The binder, an antibody Fv, covered a glutamate-rich stretch of strands, the adjoining loops and one side of a helix on the glycine cleavage system H protein of Myxococcus xanthus. The structures, and each edit's effect on binding, were computed rather than measured.

Target: MADNIPGDLKYTREHEWARVQGTSVVVGVTQHAQESLGDVVYVELPKVGSTVTEGKQFGVIESTKAVSELYSPLTGKVVKVNDGLSDNPSTVNTDPYGAGWIVEIEPSDPKQVDGLMDAAAYTALLQNS

Starting Fv: VH: QVQLVQSGAEVKKPGASVKVSCKASGYDAIYRLIHWVRQAPGQGLEWMGYILMSKGKTKYNEKFRGKATMTSDTSASTAYMELSSLRSDDTAVYYCARNRHFEAYFAYWGQGTTVTVSS VL: DIVMTQSPSTLSASVGDRVTITCKASQDIGNELAWYQQKPGKAPKLLISDASSLQSGVPSRFSGSGSGTEFTLTISSLQPDDFATYFCQQYDSLPWTFGQGTKLEIK

Predicted complex (target, then binder):
Amino acid sequence: MADNIPGDLKYTREHEWARVQGTSVVVGVTQHAQESLGDVVYVELPKVGSTVTEGKQFGVIESTKAVSELYSPLTGKVVKVNDGLSDNPSTVNTDPYGAGWIVEIEPSDPKQVDGLMDAAAYTALLQNS
Amino acid sequence: QVQLVQSGAEVKKPGASVKVSCKASGYDAIYRLIHWVRQAPGQGLEWMGYILMSKGKTKYNEKFRGKATMTSDTSASTAYMELSSLRSDDTAVYYCARNRHFEAYFAYWGQGTTVTVSS
Amino acid sequence: DIVMTQSPSTLSASVGDRVTITCKASQDIGNELAWYQQKPGKAPKLLISDASSLQSGVPSRFSGSGSGTEFTLTISSLQPDDFATYFCQQYDSLPWTFGQGTKLEIK
């Protein structure tokens, strides 16, 4: 269970995770999300320097089964994207919390992270959904 | 709250076409998949395909490729399904349905549109 | 296509009964199975996802179990509102497919 839902991350109801790294936040999709999607074949990444808004789409993820928008957990500026996903999008499946990260955001207000779900809340979401 | 409101019942002759609409409520509706599912009289359910309205991207069950054409109008938050060259065995209730984000099962359903094809 | 086979096709039961409906998949689908309830003239209603996860607002008398190729929906004590047709759906592989349905009738 802890390996499926790392205890040190924050989560959204849209099945994204967030990891605080200094002044920025790294974002990806959870183990639940990558299992639901199936084999990922394409990830549309935002441009570095662009603004993302909490609850609004910032990209697209496509699998053999479905296509979905990716939503930002926070409002801020994109400071880095995982360019490796262009060649190896299946990394989202094999290492969603590590090498499968998607975007790094500098939040407009770092306190926004406090509004995200912790691992216990996200676990409860999955069990009750 | 999510609502999917479909267009009304249609009676058509063989060879005609019909276009069913599905209007989705909610500010994020165009960013979700809209699925189409049919139910022939007294029969079970058949998944026909989906559309991601914001991008116009579709996936069809191959059984319905060439019969069904899915489109969307994002300004109206409305998905459409057109059935062409109608035959009597196209008579069914057609549902639109929406999954929650990343999920492949249907949490929200339209009320259904009955399409009757008779000579 | 993955074939989903439900049993029984029709089940007669009384209020208060415990009932079990079975769904079999033609291949291993892990836990990627949902259960729906459908009343005449109405759209299906999602009850259970991921084989066993009860949807919000669904009474706790409903439960699901199983993995791989065999799945069950159990209603522990039937209520009048539970007489309906029940469908399973797999979402392991496209195309998504449904079982043929189990009609639960009042005895």
């Amino acid at each position: 269970m802890a390996d499926n839902i790392p205890g040190d991350l924050k989560y959204t109801r849209e099945h994204e995770w967030a990891r605080v790294q200094g002044t920025s936040v790294v974002v990806g999709v959870t183990q639940h999300a990558q299992e639901s999607l199936g084999d990922v074949v394409y990830v549309e990444l935002p441009k570095v320097g662009s603004t993302v808004t909490e609850g609004k789409q910032f990209g697209v993820i496509e699998s053999t089964k479905a296509v979905s928008e990716l939503y930002s957990p926070l409002t801020g500026k994109v400071v880095k994207v995982n360019d490796g996903l262009s060649d190896n999008p299946s990394t989202v499946n094999t290492d969603p919390y590590g090498a499968g990260w998607i975007v790094e955001i500098e939040p407009s207000d770092p306190k926004q992270v406090d509004g995200l779900m912790d691992a216990a809340a996200y676990t409860a979401l999955l069990q009750n959904s | 709250q999510v609502q999917l409101v479909q267009s009304g019942a249609e009676v058509k002759k063989p060879g005609a076409s019909v276009k069913v609409s599905c209007k989705a409520s909610g500010y994020d509706a165009i960013y979700r998949l809209i699925h189409w599912v049919r139910q022939a009289p007294g029969q079970g359910l058949e998944w026909m395909g989906y559309i991601l309205m914001s991008k116009g991207k579709t996936k069809y069950n191959e059984k319905f490729r060439g019969k069904a054409t899915m489109t969307s109008d994002t300004s109206a938050s409305t998905a459409y399904m057109e059935l062409s060259s109608l035959r009597s065995d196209d008579t069914a209730v057609y549902y639109c349905a929406r999954n929650r984000h990343f999920e492949a099962y249907f949490a929200y359903w339209g009320q259904g549109t009955t399409v009757t094809v008779s000579s | 296509d993955i074939v989903m086979t439900q049993s029984p096709s029709t089940l007669s039961a009384s209020v208060g009964d415990r009932v079990t409906i079975t769904c079999k998949a033609s291949q291993d689908i892990g836990n990627e199975l949902a259960w729906y309830q459908q009343k005449p003239g109405k759209a299906p209603k999602l009850l259970i996802s991921d084989a066993s996860s009860l949807q919000s607002g669904v009474p706790s008398r409903f439960s699901g179990s199983g993995s791989g190729t065999e799945f069950t929906l159990t209603i522990s004590s039937l209520q009048p509102d539970d007489f309906a047709t029940y469908f399973c759906q797999q979402y392991d592989s496209l195309p998504w497919t449904f079982g043929q349905g189990t009609k639960l009738e009042i005895k």

Numbering is sequential along each chain. Binder residues are marked VH or VL; unmarked residues are the target's.

## Variant 1

Predicted affinity after VH Y50L + VH L52W + VL D50E stood far below that of the starting design. No reliable pose emerged, but leucine could not have kept VH Tyr50's hydrogen bonds to the Lys65 and Val67 backbone, and tryptophan may have crowded Val67 and Glu69.

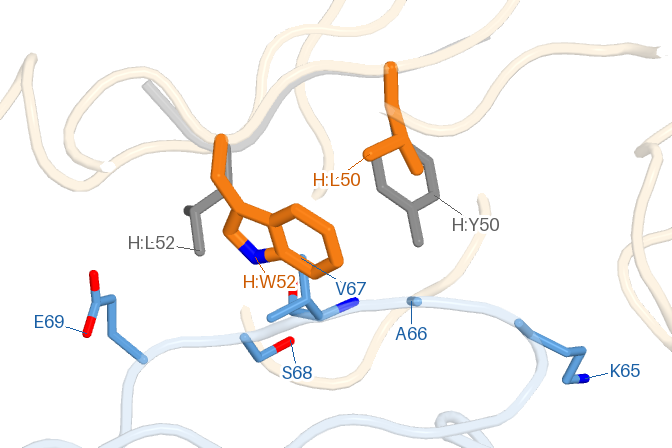
VH Y50L + VH L52W laid onto the earlier pose near Lys65, Val67 and Glu69, with old side chains gray, new ones orange and target residues blue. Here and below, any dashes link polar atoms that lie close in one sampled model; only those that persist from model to model count as bonds in the text.

## Variant 2

With VH K55F + VH K59N + VL Q55T, modelled affinity slipped. The pose was uncertain, though phenylalanine could not have replaced the salt bridge from VH Lys55 to Glu44.

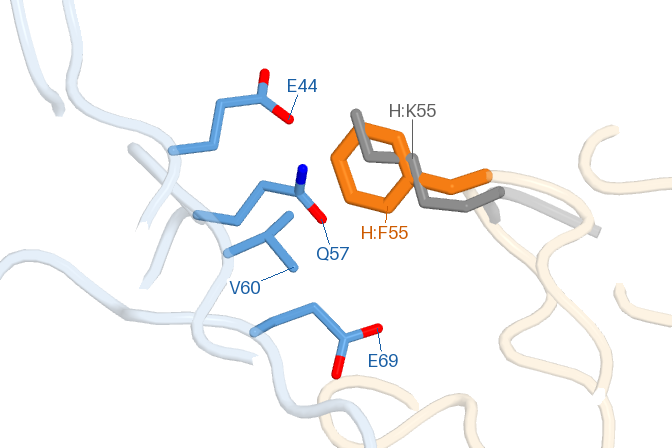
VH K55F beside Glu44, Gln57, Val60 and Glu69.

## Variant 3

For VH L33A + VH K57L + VH H101R, the computed verdict was weaker binding. In CDR-H3, VH Arg101 traded histidine's Glu14 contacts for a salt bridge to Glu16. VH Leu57 lost the Glu62 bridge, and packing on Val67 thinned at VH 33 and 57.

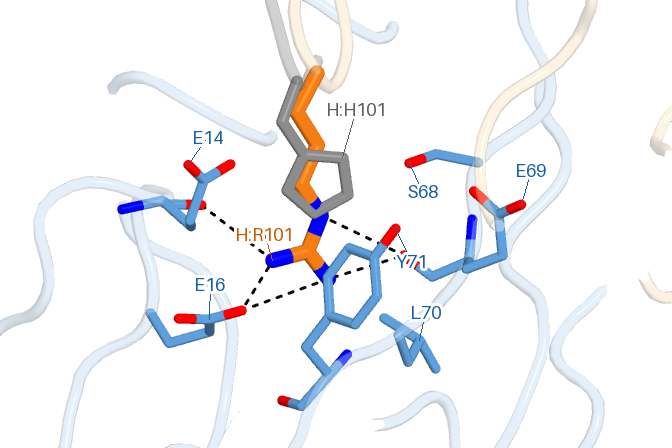
VH H101R among Glu14, Glu16, Glu69 and Tyr71.

## Variant 4

With VH Y31R + VL W96F, predicted association was favored over the start, making this the current lead. In CDR-H1, VH Arg31 gave up tyrosine's packing on Gln57 and Glu69 but added hydrogen bonds to Tyr71 and the Gly55 backbone. VL Phe96 lay against Lys65 as tryptophan had. Either edit could have supplied the gain.

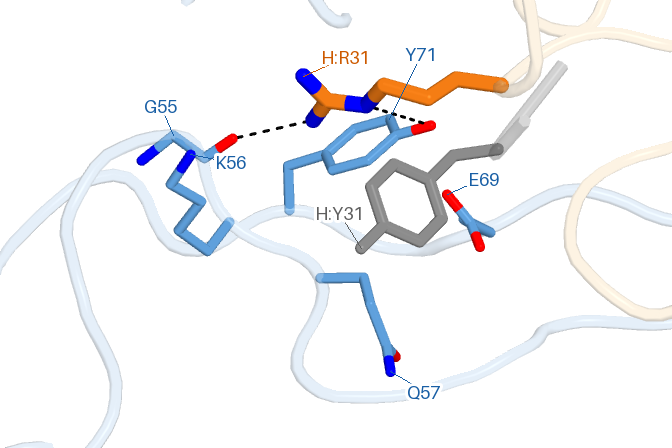
VH Y31R near Gly55, Gln57, Glu69 and Tyr71.

## Variant 5

VH R31Q + VL L54V came out about level with the current lead in the predictions and was not kept. Glutamine held none of arginine's contacts, but VH Lys55 regained Glu44 and VH Leu52 regained Glu69, perhaps compensating.

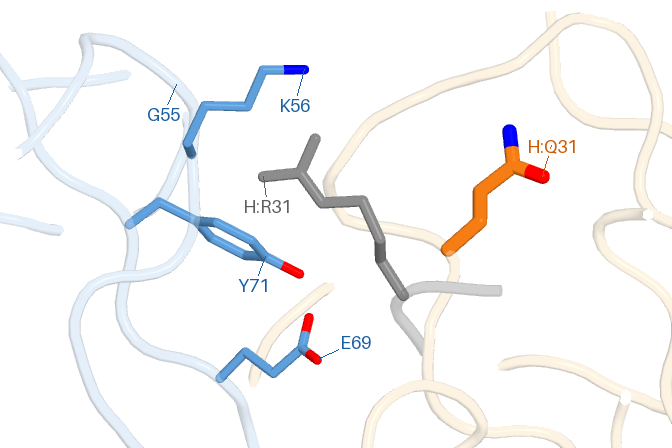
VH R31Q near Gly55 and Tyr71.

## Variant 6

The model estimated that VH K55H + VL L94Y diminished binding. VH His55 engaged Glu44, Gln57, Val60 and Glu69, where lysine had made only glancing contact, and VL Tyr94 stayed on Lys65. Some Ala66 packing disappeared, but the contacts did not clearly explain the drop.

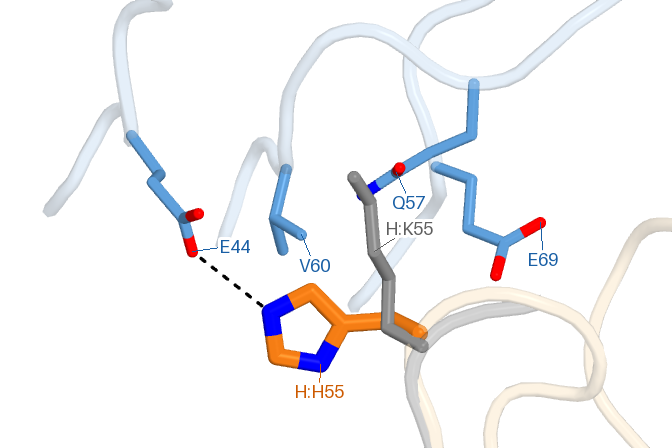
VH K55H near Glu44, Gln57 and Val60, with the old binder laid onto the new pose.

## Variant 7

Computed affinity after VH L33T + VH K57I + VL S93A stood roughly level with the current lead, which stayed. VH Thr33 only grazed Val67, while VH Ile57 kept lysine's Val67 packing without its Glu62 salt bridge, suggesting that bridge was dispensable here.

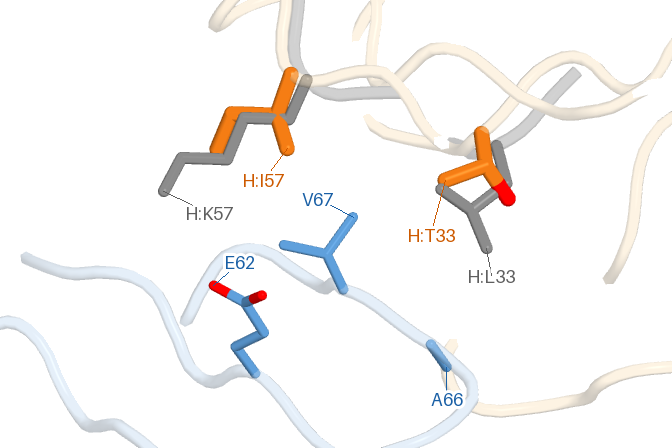
VH L33T + VH K57I beside Glu62, Ala66 and Val67.

## Variant 8

With VH R31Y + VH L33P, predicted affinity fell. Tyrosine rested on Gln57 and Glu69 instead of holding Gly55 and Tyr71. Proline kept Val67 but lost Ala66, and may have strained CDR-H1.

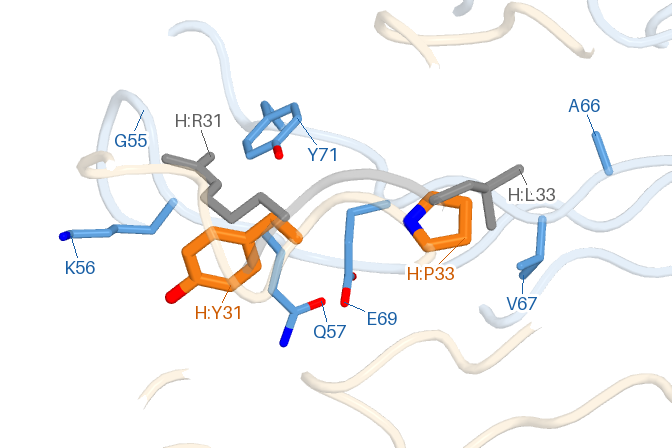
VH R31Y + VH L33P near Gln57, Val67, Glu69 and Tyr71.

## Variant 9

For VH L33K + VH F102R, the computed verdict was severely impaired binding, with no dependable pose. VH Phe102 had occupied a largely nonpolar pocket lined by His15, Ala33, Leu37, Ser68 and Leu70, and VH Leu33 had covered Ala66 and Val67. Burying charges there was probably costly.

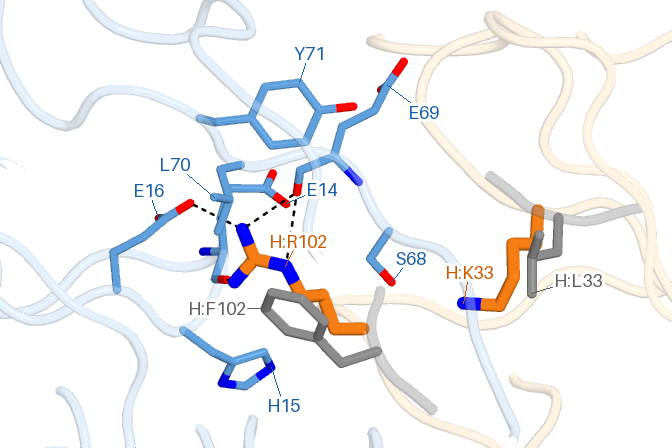
VH L33K + VH F102R near His15, Glu16, Ser68 and Leu70.

## Variant 10

With VH R31N + VH S54R + VH E103N, predicted association was strongly disfavored relative to the current lead. The binder could not be placed with confidence. Possibly arginine did not fit where the small VH Ser54 had hydrogen-bonded to Glu69.

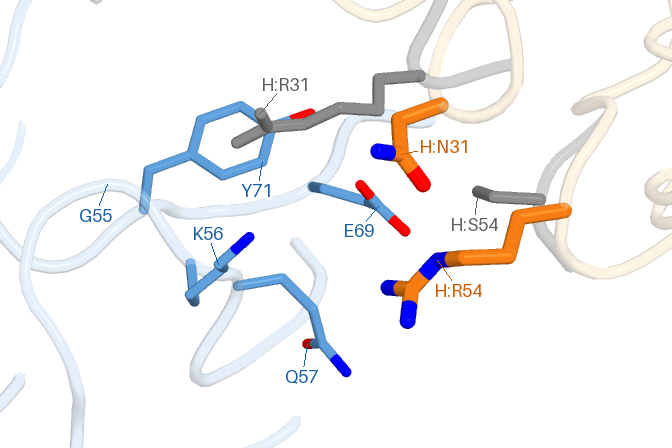
VH R31N + VH S54R laid onto the earlier pose near Gln57, Glu69 and Tyr71.

## Variant 11

VH R31Y + VL L94S came out behind the current lead in the predictions. Tyrosine resumed its original contacts in place of arginine's extra hydrogen bonds, while serine lost VL Leu94's packing on Lys65. Either could have hurt.

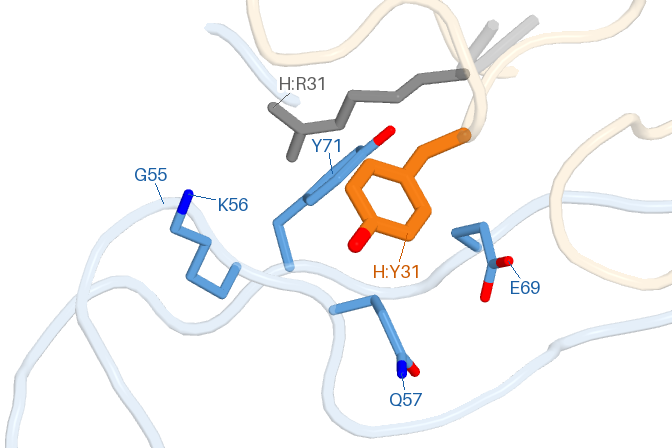
VH R31Y beside Gln57, Glu69 and Tyr71.

## Variant 12

The model estimated that VH R32D + VH F102Y + VL S56H boosted binding, and this became the current lead. VH Tyr102 stayed in the pocket and added a hydrogen bond to Glu16, a natural partner for its hydroxyl. VH Asp32 gave up the Glu14 salt bridge, but VH Arg31 took it over. VL His56 merely brushed the target's C-terminus. No edit's share was isolated.

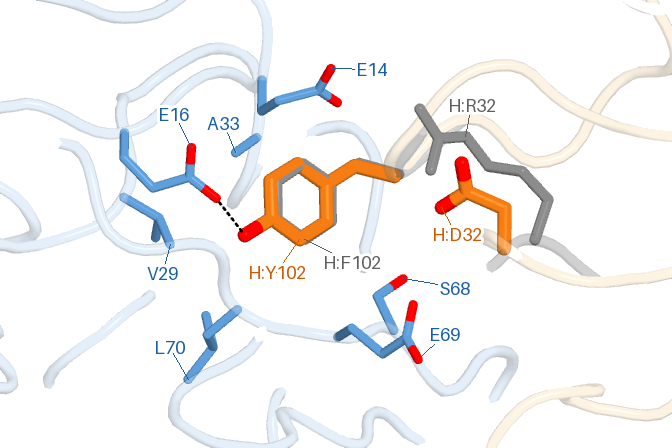
VH R32D + VH F102Y near Glu14, Glu16, Val29 and Ala33.

## Variant 13

Predicted affinity after VH K57L + VH H101R + VH Y102F stood below that of the current lead. VH Arg101 bridged both Glu14 and Glu16, but VH Leu57 lost Glu62 and most contact with Val67, and VH Phe102 lost the Glu16 hydrogen bond. The new salt bridges apparently did not offset the cost.

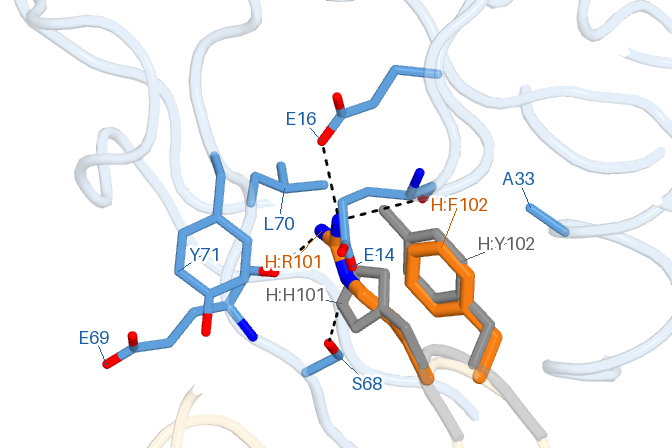
VH H101R + VH Y102F near Glu14, Glu16, Ser68 and Tyr71.

## Variant 14

With VH I30G + VH L33T + VH Y102F, modelled affinity was roughly preserved, and the current lead stayed. VH 30 had no stable contact before or after. VH Phe102 kept the pocket packing without the Glu16 bond, suggesting the ring mattered more than the hydroxyl, although a regained salt bridge from VH Lys55 to Glu44 may have masked a loss.

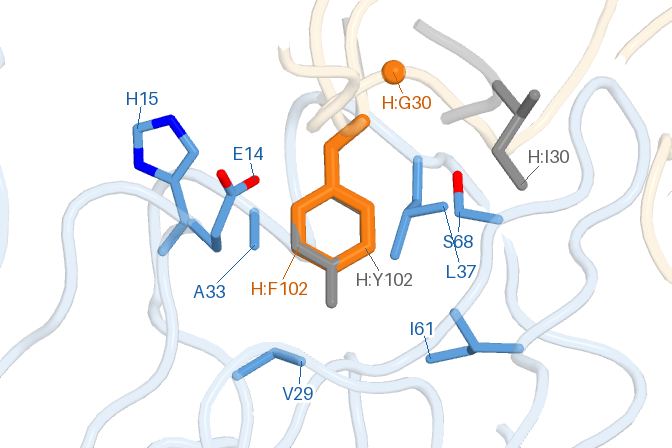
VH I30G + VH Y102F, shown with His15, Val29, Ala33 and Leu37.

## Variant 15

For VH L33T + VH A104S, the computed verdict was improved binding, and both edits joined the current lead. Threonine eased off Val67, serine came just within reach of Ser36, Lys65 and Ala66, and VH Asp32 gained packing on Ser68 and hydrogen bonds with Glu69. Since VH L33T had appeared in two neutral variants, the serine or the pairing may have mattered.

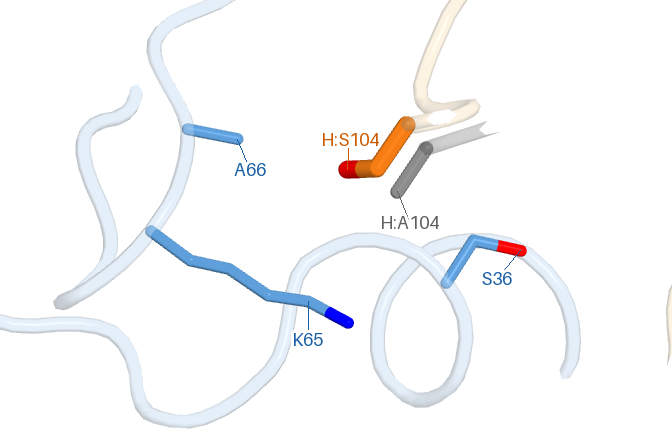
VH A104S near Ser36, Lys65 and Ala66.

## Variant 16

With VH R31K + VH S54W + VH K57R, predicted association was disfavored relative to the current lead. VH Trp54 spread over Gln57, Gly59, Val60 and Glu69, and VH Arg57 bridged Glu44 as well as Glu62. However, VH Lys31 lost the Glu14 salt bridge and Tyr71 hydrogen bond, and VH Asp28 came close to the like-charged Glu14, which may have outweighed those gains.

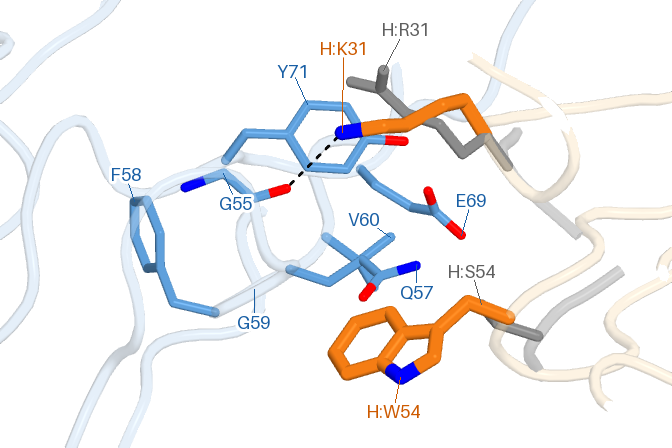
VH R31K + VH S54W near Gln57, Val60, Glu69 and Tyr71.

## What the predictions favored

Variant 15 was the best overall, with predicted binding far better than the start. It carried VH Y31R + VH R32D + VH L33T + VH F102Y + VH A104S + VL S56H + VL W96F.

Final Fv: VH: QVQLVQSGAEVKKPGASVKVSCKASGYDAIRDTIHWVRQAPGQGLEWMGYILMSKGKTKYNEKFRGKATMTSDTSASTAYMELSSLRSDDTAVYYCARNRHYESYFAYWGQGTTVTVSS VL: DIVMTQSPSTLSASVGDRVTITCKASQDIGNELAWYQQKPGKAPKLLISDASSLQHGVPSRFSGSGSGTEFTLTISSLQPDDFATYFCQQYDSLPFTFGQGTKLEIK

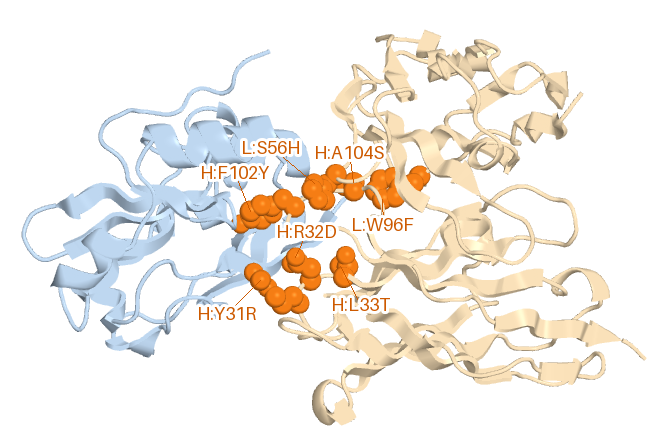
The final complex, with the target pale blue, the binder pale orange and side chains that differ from the start as orange spheres.

Edits always came in groups, so preferences at single positions are inferences. The predictions favored an aromatic ring at VH 102 in the pocket by His15, Ala33 and Leu37, with VH His101 and VH Arg31 against Glu14 and Tyr71, though glutamine was tolerated at VH 31. Along Ala66 to Glu69, they favored packing from VH Tyr50 and VH Leu52, with small polar side chains nearby at VH 32, 33, 54 and 104. VH Lys55 and VH Lys57 matched Glu44 and Glu62, although isoleucine also served at VH 57. Lys65 was held by VL Glu32, the VL Tyr91 backbone and the nonpolar VL Leu94 and VL Phe96.

The combinations to avoid most were those placing positive charges at VH 33 and 102, replacing VH Tyr50 while enlarging VH 52, or putting arginine at VH 54 with asparagines at VH 31 and 103. Every variant with arginine at VH 101, a bulky VH 54 or a replacement for VH Lys55 was predicted to bind worse, even when it gained contacts.